Designing a nanobody against a sigma-54 modulation protein

A glutamate projects from a helix of our target, a sigma-54 modulation protein from Flavobacteriaceae, and hydroxyl groups of the starting nanobody gather around it. Nearby lie a hydrophobic patch and the loops that meet the nanobody's CDR3.

The target: MIIEKNMKTNIQFVQMPTSETMKIYVQERLDKLFKKYDWIIRADVFFKKENDPKGKGKICDVELSLPGPKIYATSNAEKFEMAFKETLNDLEKQLKKRKQEMKPYI

The starting binder: EVQLVESGGGLVQAGGSLRLSCAASGFTFSDSYMGWYRQAPGKQRVVVASISDSGYTSYANSVKGRFTISRDNAKNTVYLQMNSLKPEDTAVYYCARLNIEDDYEPLSWGQGTQVTVSS

Predicted complex (target, then binder):
Amino acid sequence: MIIEKNMKTNIQFVQMPTSETMKIYVQERLDKLFKKYDWIIRADVFFKKENDPKGKGKICDVELSLPGPKIYATSNAEKFEMAFKETLNDLEKQLKKRKQEMKPYI
Amino acid sequence: EVQLVESGGGLVQAGGSLRLSCAASGFTFSDSYMGWYRQAPGKQRVVVASISDSGYTSYANSVKGRFTISRDNAKNTVYLQMNSLKPEDTAVYYCARLNIEDDYEPLSWGQGTQVTVSS
Repeated sequence: MIIEKNMKTNIQFVQMPTSETMKIYVQERLDKLFKKYDWIIRADVFFKKENDPKGKGKICDVELSLPGPKIYATSNAEKFEMAFKETLNDLEKQLKKRKQEMKPYI
Repeated sequence: EVQLVESGGGLVQAGGSLRLSCAASGFTFSDSYMGWYRQAPGKQRVVVASISDSGYTSYANSVKGRFTISRDNAKNTVYLQMNSLKPEDTAVYYCARLNIEDDYEPLSWGQGTQVTVSS
């Protein structure tokens, strides 16, 4: 009833402490995406850390469930905010392609 | 130089209300996530309310329905409206600039303002 749209998003912090601030950041940006592509069924977001000699290692994986095959993107950056932004940008490129495929053939 | 200056604390009877203000400078306020923390005597500092740059809010369960966080980007100010105050709300309240990467290490803190709720 009151929180139905928040059930579209699952955010996991893999082997690391959870962050309420990051959850709000992610949810706010996913809500904008859901408004633009209202056929997205759900998003699964995973934050991971890896030891990275180049100073990266903050990883964001996102899987979007859609009508038809799921789409997926991943990024590895110096900050989780950067990784999420890059992953979301990649996903939006894929969403634009899928939207074209959904138009009637003429 | 980042500055966060809290005001509006004081002594109030249980059931009463207070409005805290936090004037911010030294950073781009409109792009920042802001929050209020509190620290009761002998306790650790905990988040009470947070607000994103676009107005998404989150509240600790103990204050939901009683406290409201808001922001005024034109005045670089964040507010905490505290209603139906209880003695357990007694604490030093701190304005904070939130760190998206880590809730436990805000980017900046204010000096704090004392709120005392008498029974």

All structures and outcomes here are computed, not measured. Numbering runs sequentially along each chain, following no antibody scheme.

If the binder carried S58Y, would its predicted binding get stronger? Result: No, it would weaken. Ser58 in CDR2 rests against target Ile24, while the tyrosine candidate has no reliable placement to explain the loss.

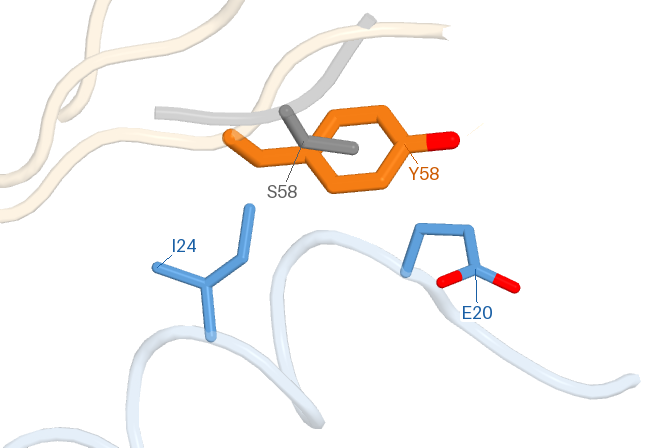
S58Y, with the old side chain gray, the new one orange, and target Glu20 and Ile24 blue. Throughout, dashed lines are the polar contacts of just the one model drawn; the text counts only contacts that most of the models share.

Is modelled binding diminished in the E101D variant? Result: Yes, greatly. Glu101 in CDR3 hydrogen-bonds to the backbone of target Phe80 and Glu81. Aspartate keeps the charge but is one carbon shorter, and here the complex becomes uncertain.

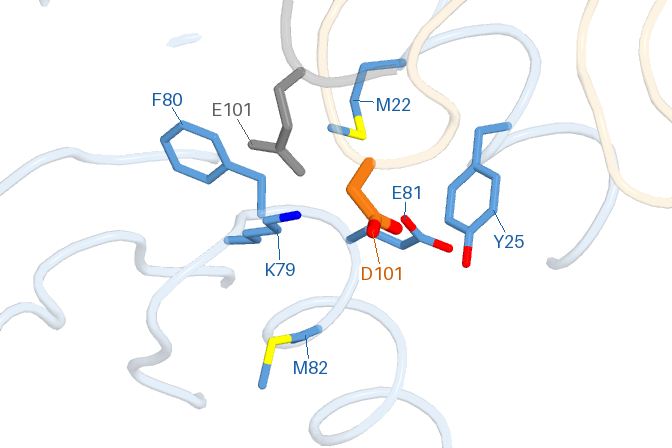
E101D laid onto the earlier pose, with target Lys79, Phe80 and Glu81.

What happens to predicted affinity when N99Y is introduced? Result: It falls. Asn99 in CDR3 only grazes target Thr21, and the bulkier candidate cannot be placed with confidence, so the cause is unclear.

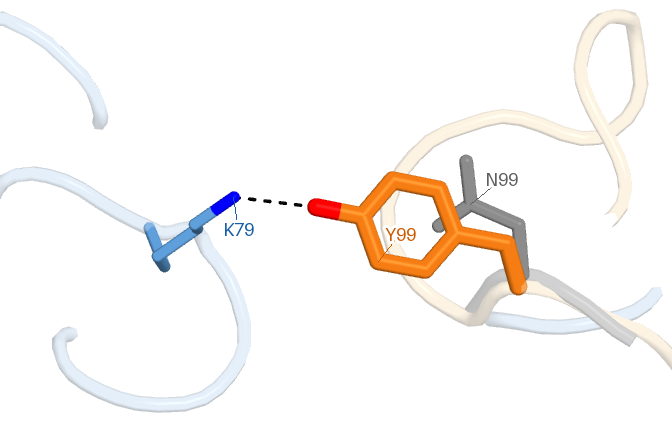
N99Y with target Lys79.

What is the expected affinity change for I100F? Result: A decrease. Ile100 in CDR3 nestles against target Thr21, Met22 and Tyr25. A rigid ring may fit poorly there, though no dependable structure shows it. We keep the starting design.

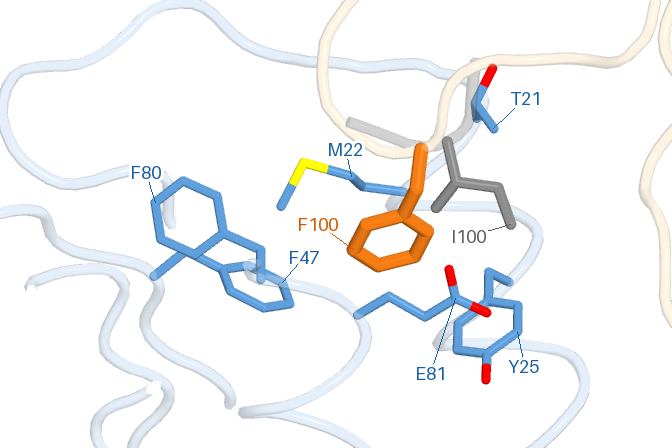
I100F with target Thr21, Met22 and Tyr25.

Would S50I strengthen predicted binding? Result: Yes. Ser50 in CDR2 scarcely reaches target Ile24, whereas isoleucine packs against it, plausibly burying more hydrophobic surface. Binder Glu101 also gains a salt bridge to target Lys58. This becomes the best design so far.

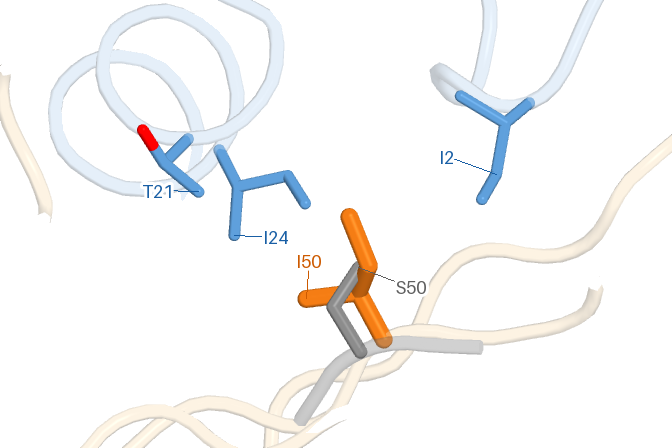
S50I with target Thr21 and Ile24.

With Ile50 in the binder, does E101D diminish computed binding? Result: No, it stays about the same. Aspartate keeps its hold on target Phe80 but loses the Lys58 salt bridge, the Lys79 packing and the Glu81 backbone bond. The replacement is not kept.

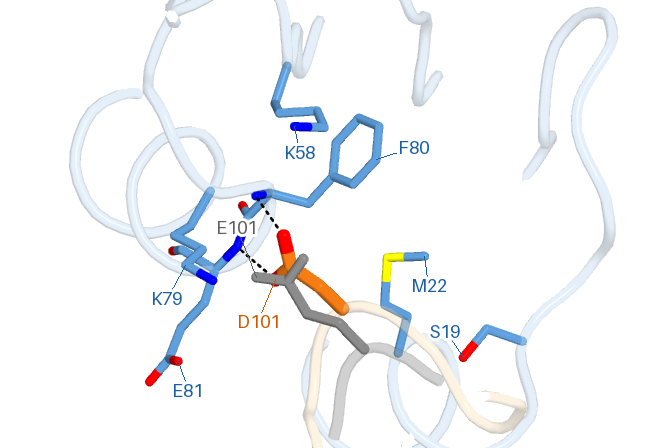
E101D with target Lys58, Lys79, Phe80 and Glu81.

What happens to modelled affinity with Y56S+S58Y? Result: It rises, and both replacements are carried forward. In CDR2, Tyr56 lies against target Ile24 and Glu28, while Ser56 touches Glu28 and hydrogen-bonds to it. Binder Tyr58 adds target Glu20 to the Ile24 contact serine makes. Shrinking one side chain may make room for the other, but we cannot credit either alone.

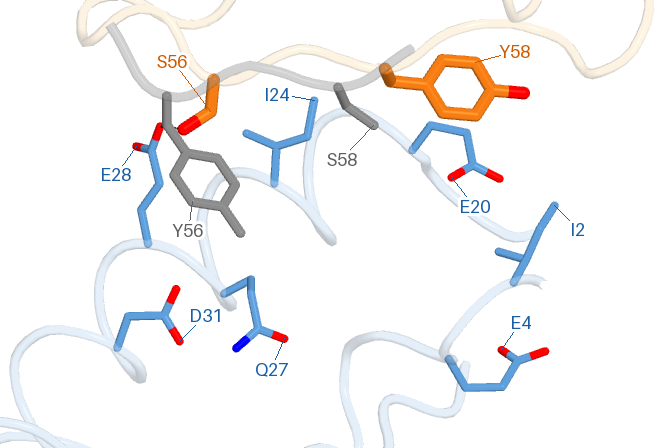
Y56S+S58Y with target Glu20, Ile24 and Glu28.

What affinity change do we expect from I50V? Result: A large decrease. Binder Ile50 now touches target Glu20 and Ile24, and valine leaves no trustworthy complex. Since serine also does worse, isoleucine's reach probably matters.

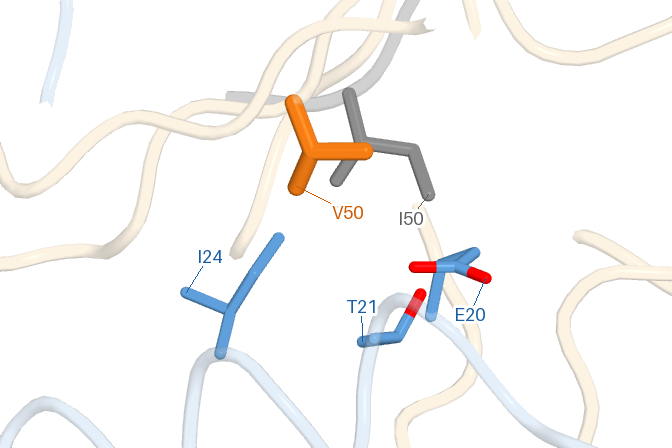
I50V with target Glu20, Thr21 and Ile24.

If the binder carried Y33L, would modelled binding get stronger? Result: No, it would weaken. Tyr33 in CDR1 spans target Thr21, Ile24 and Tyr25, but leucine reaches only Ile24, and CDR2 loses packing against target Glu20 and Glu28. A new salt bridge from binder Asp53 to target Arg29 apparently cannot make up for the broad ring.

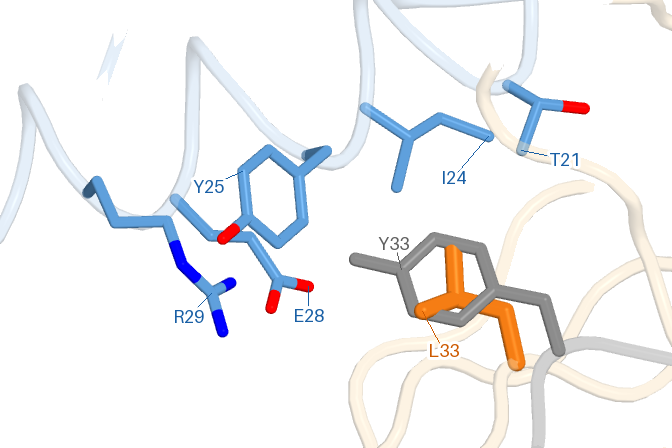
Y33L with target Thr21, Ile24, Tyr25 and Arg29.

Now that the binder has Ser56 and Tyr58, does E101D diminish predicted binding? Result: No, it enhances it, and we keep it. Aspartate gives up the salt bridge to target Lys58 but retains the Lys79, Phe80 and Glu81 contacts, and its backbone bonds to target Ser19. Binder Ile100 trades packing on target Thr21 for Glu81, while binder Asp103 loses contacts with Ser19. The best length for this side chain seems to depend on the rest of the binder.

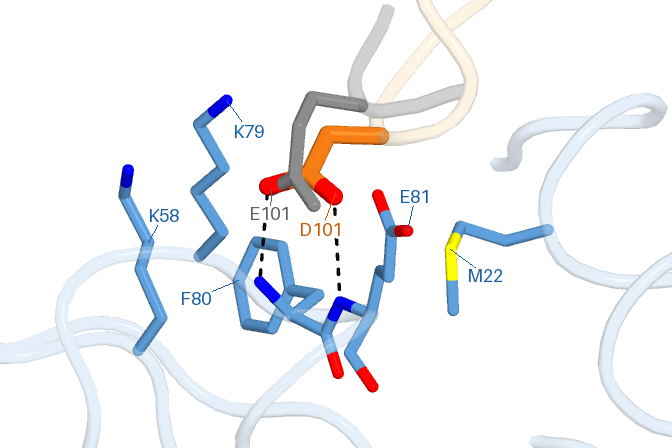
E101D with target Met22, Lys58, Lys79, Phe80 and Glu81.

What happens to computed affinity when S56D is introduced? Result: It falls sharply. Binder Ser56 donates a hydrogen bond to target Glu28, whereas aspartate brings a negative charge that likely repels it. The binder shifts, and its Tyr104 leaves target Pro17.

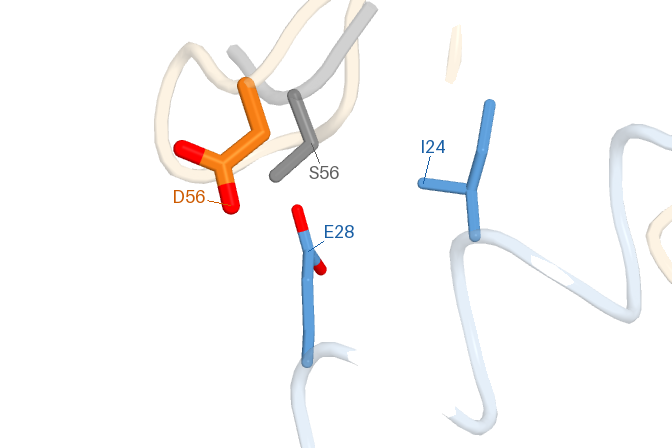
S56D with target Ile24 and Glu28.

What is the expected affinity change for S56W? Result: A large decrease. Tryptophan removes the hydroxyl that bonds to target Glu28 and may be too bulky beside binder Tyr58, although its placement is too uncertain to tell.

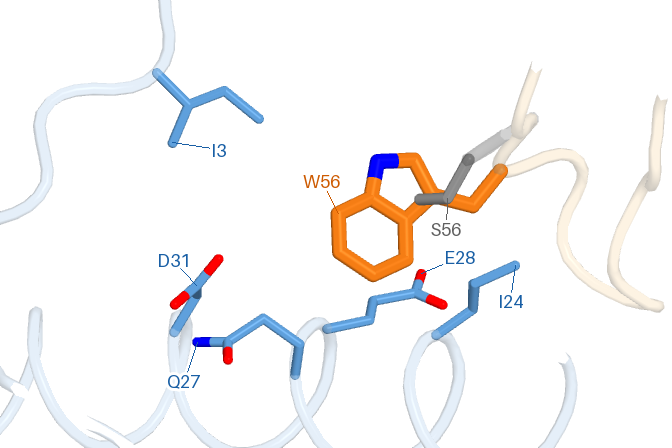
S56W with target Ile24, Gln27 and Glu28.

Would D102N make predicted binding stronger? Result: Yes, and it joins the best design so far. At this CDR3 position both residues merely brush target Ser19 and Thr21, though binder Asp103 regains its packing against Ser19. Removing a charge from an acidic loop may help, but the direct contacts explain little.

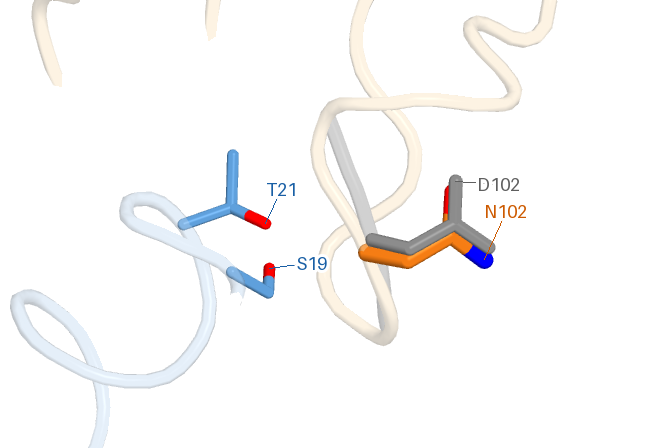
D102N with target Ser19 and Thr21.

Is modelled binding diminished in the Y33L+S54I variant? Result: Yes, severely. Binder Leu33 only skims target Thr21, where tyrosine covers Thr21, Ile24 and Tyr25. In CDR2, Ile54 exchanges serine's hydrogen bond to target Glu28 for plain packing, a poor match for a carboxylate. Both losses may contribute.

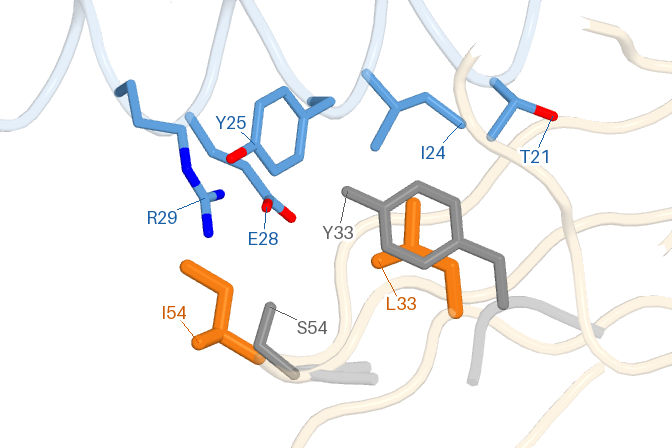
Y33L+S54I with target Thr21, Ile24, Tyr25 and Glu28.

What happens to predicted affinity with N102L? Result: It falls. Leucine adds only a faint touch of target Met16 to asparagine's glancing contacts with Ser19 and Thr21. Perhaps this loop position prefers a polar residue.

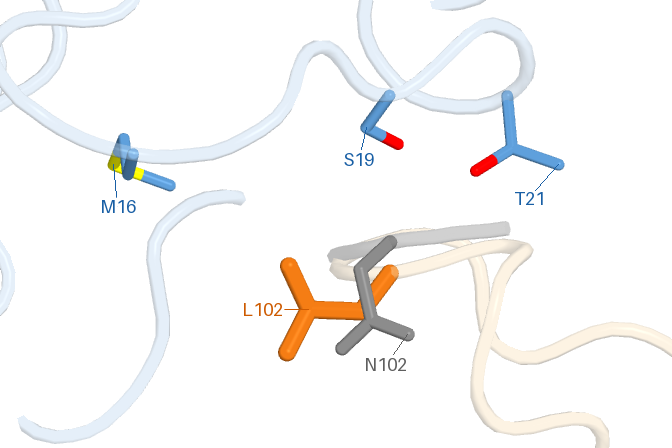
N102L with target Met16, Ser19 and Thr21.

What affinity change is expected from I100F on the best design so far? Result: A large decrease. Like isoleucine, phenylalanine contacts target Thr21, Tyr25 and Glu81, but the main-chain hydrogen bond with Met22 disappears, as does the bond from binder Asp101 to the Glu81 backbone. The ring may push the loop out of alignment.

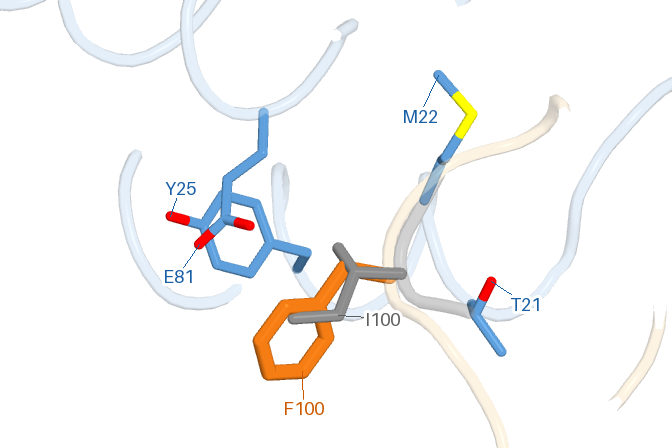
I100F with target Thr21, Met22, Tyr25 and Glu81.

If the binder carried Y104F, would computed binding get stronger? Result: No, it would weaken greatly. Tyr104 in CDR3 rests on target Pro17. Without its hydroxyl the pose changes, and the ring meets target Thr21, Met22, Tyr25 and Glu81. Binder Asp101 releases target Lys79 and Phe80, while binder Asp103 engages Lys58 and Phe80. The new contacts seem a poor substitute for the old arrangement.

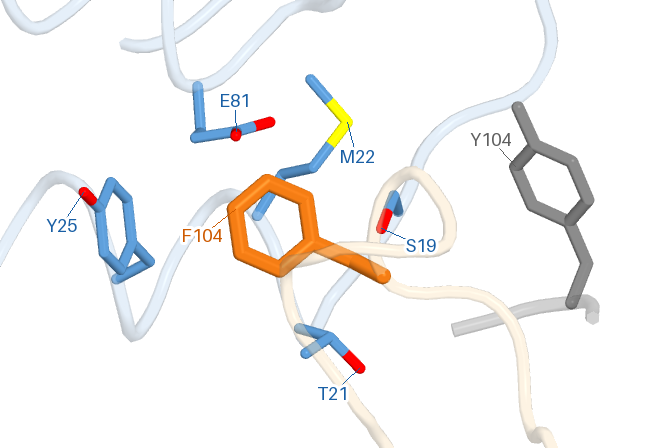
Y104F, with the old binder laid onto the new pose, beside target Thr21, Met22, Tyr25 and Glu81.

Is predicted binding diminished in the N102V variant? Result: Yes, greatly. Asparagine hardly meets the target, whereas valine packs against its Phe13, Ser19, Met22 and Phe80. Added contact does not explain the loss, but, as with leucine, a hydrophobic residue may disturb the loop.

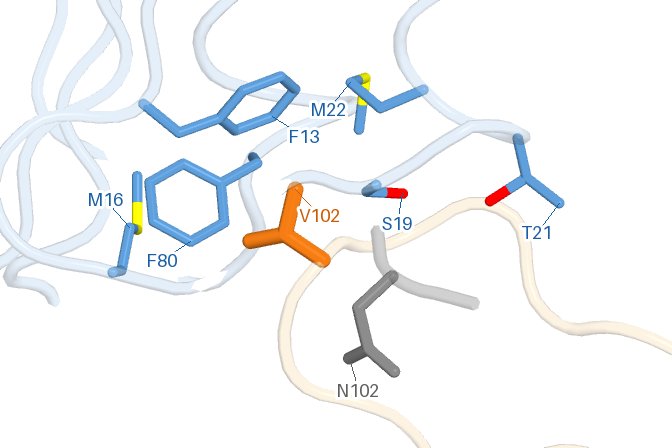
N102V with target Phe13, Ser19, Met22 and Phe80.

The overall best design carries S50I+Y56S+S58Y+E101D+D102N. It has a confidently modelled interface and is predicted to bind far better than the start.

Its sequence: EVQLVESGGGLVQAGGSLRLSCAASGFTFSDSYMGWYRQAPGKQRVVVAIISDSGSTYYANSVKGRFTISRDNAKNTVYLQMNSLKPEDTAVYYCARLNIDNDYEPLSWGQGTQVTVSS

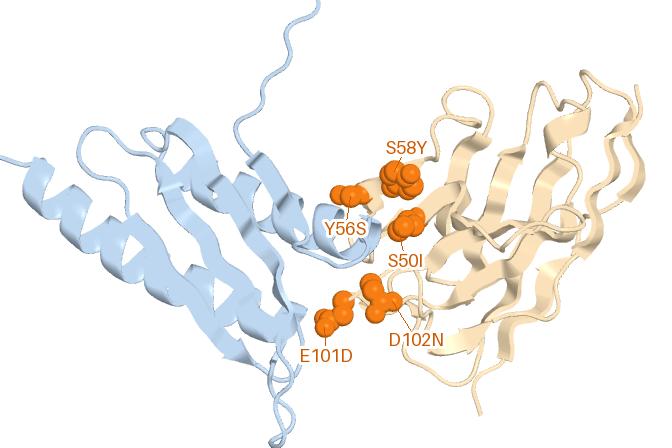
The final complex, target pale blue and binder pale orange, with side chains that differ from the start as orange spheres.

So what does this target want? On its helix, the predictions favor a broad aromatic at binder position 33 and isoleucine at 50, covering target Thr21 and Ile24, with binder Tyr58, accompanied by Ser56, against target Glu20. Around target Glu28 they favor small hydrogen-bond donors, the binder's serines at 52, 54 and 56.

In CDR3 they favor Ile100 against target Tyr25, Asp101 at the backbone of target Phe80 and Glu81 once CDR2 is remodelled, a neutral polar Asn102, and Tyr104 on target Pro17. In the binder, they argue against smaller side chains at 33 or 50, aspartate or tryptophan at 56, aromatic rings at 99 or 100, hydrophobic residues at 102, and loss of the hydroxyl at 104.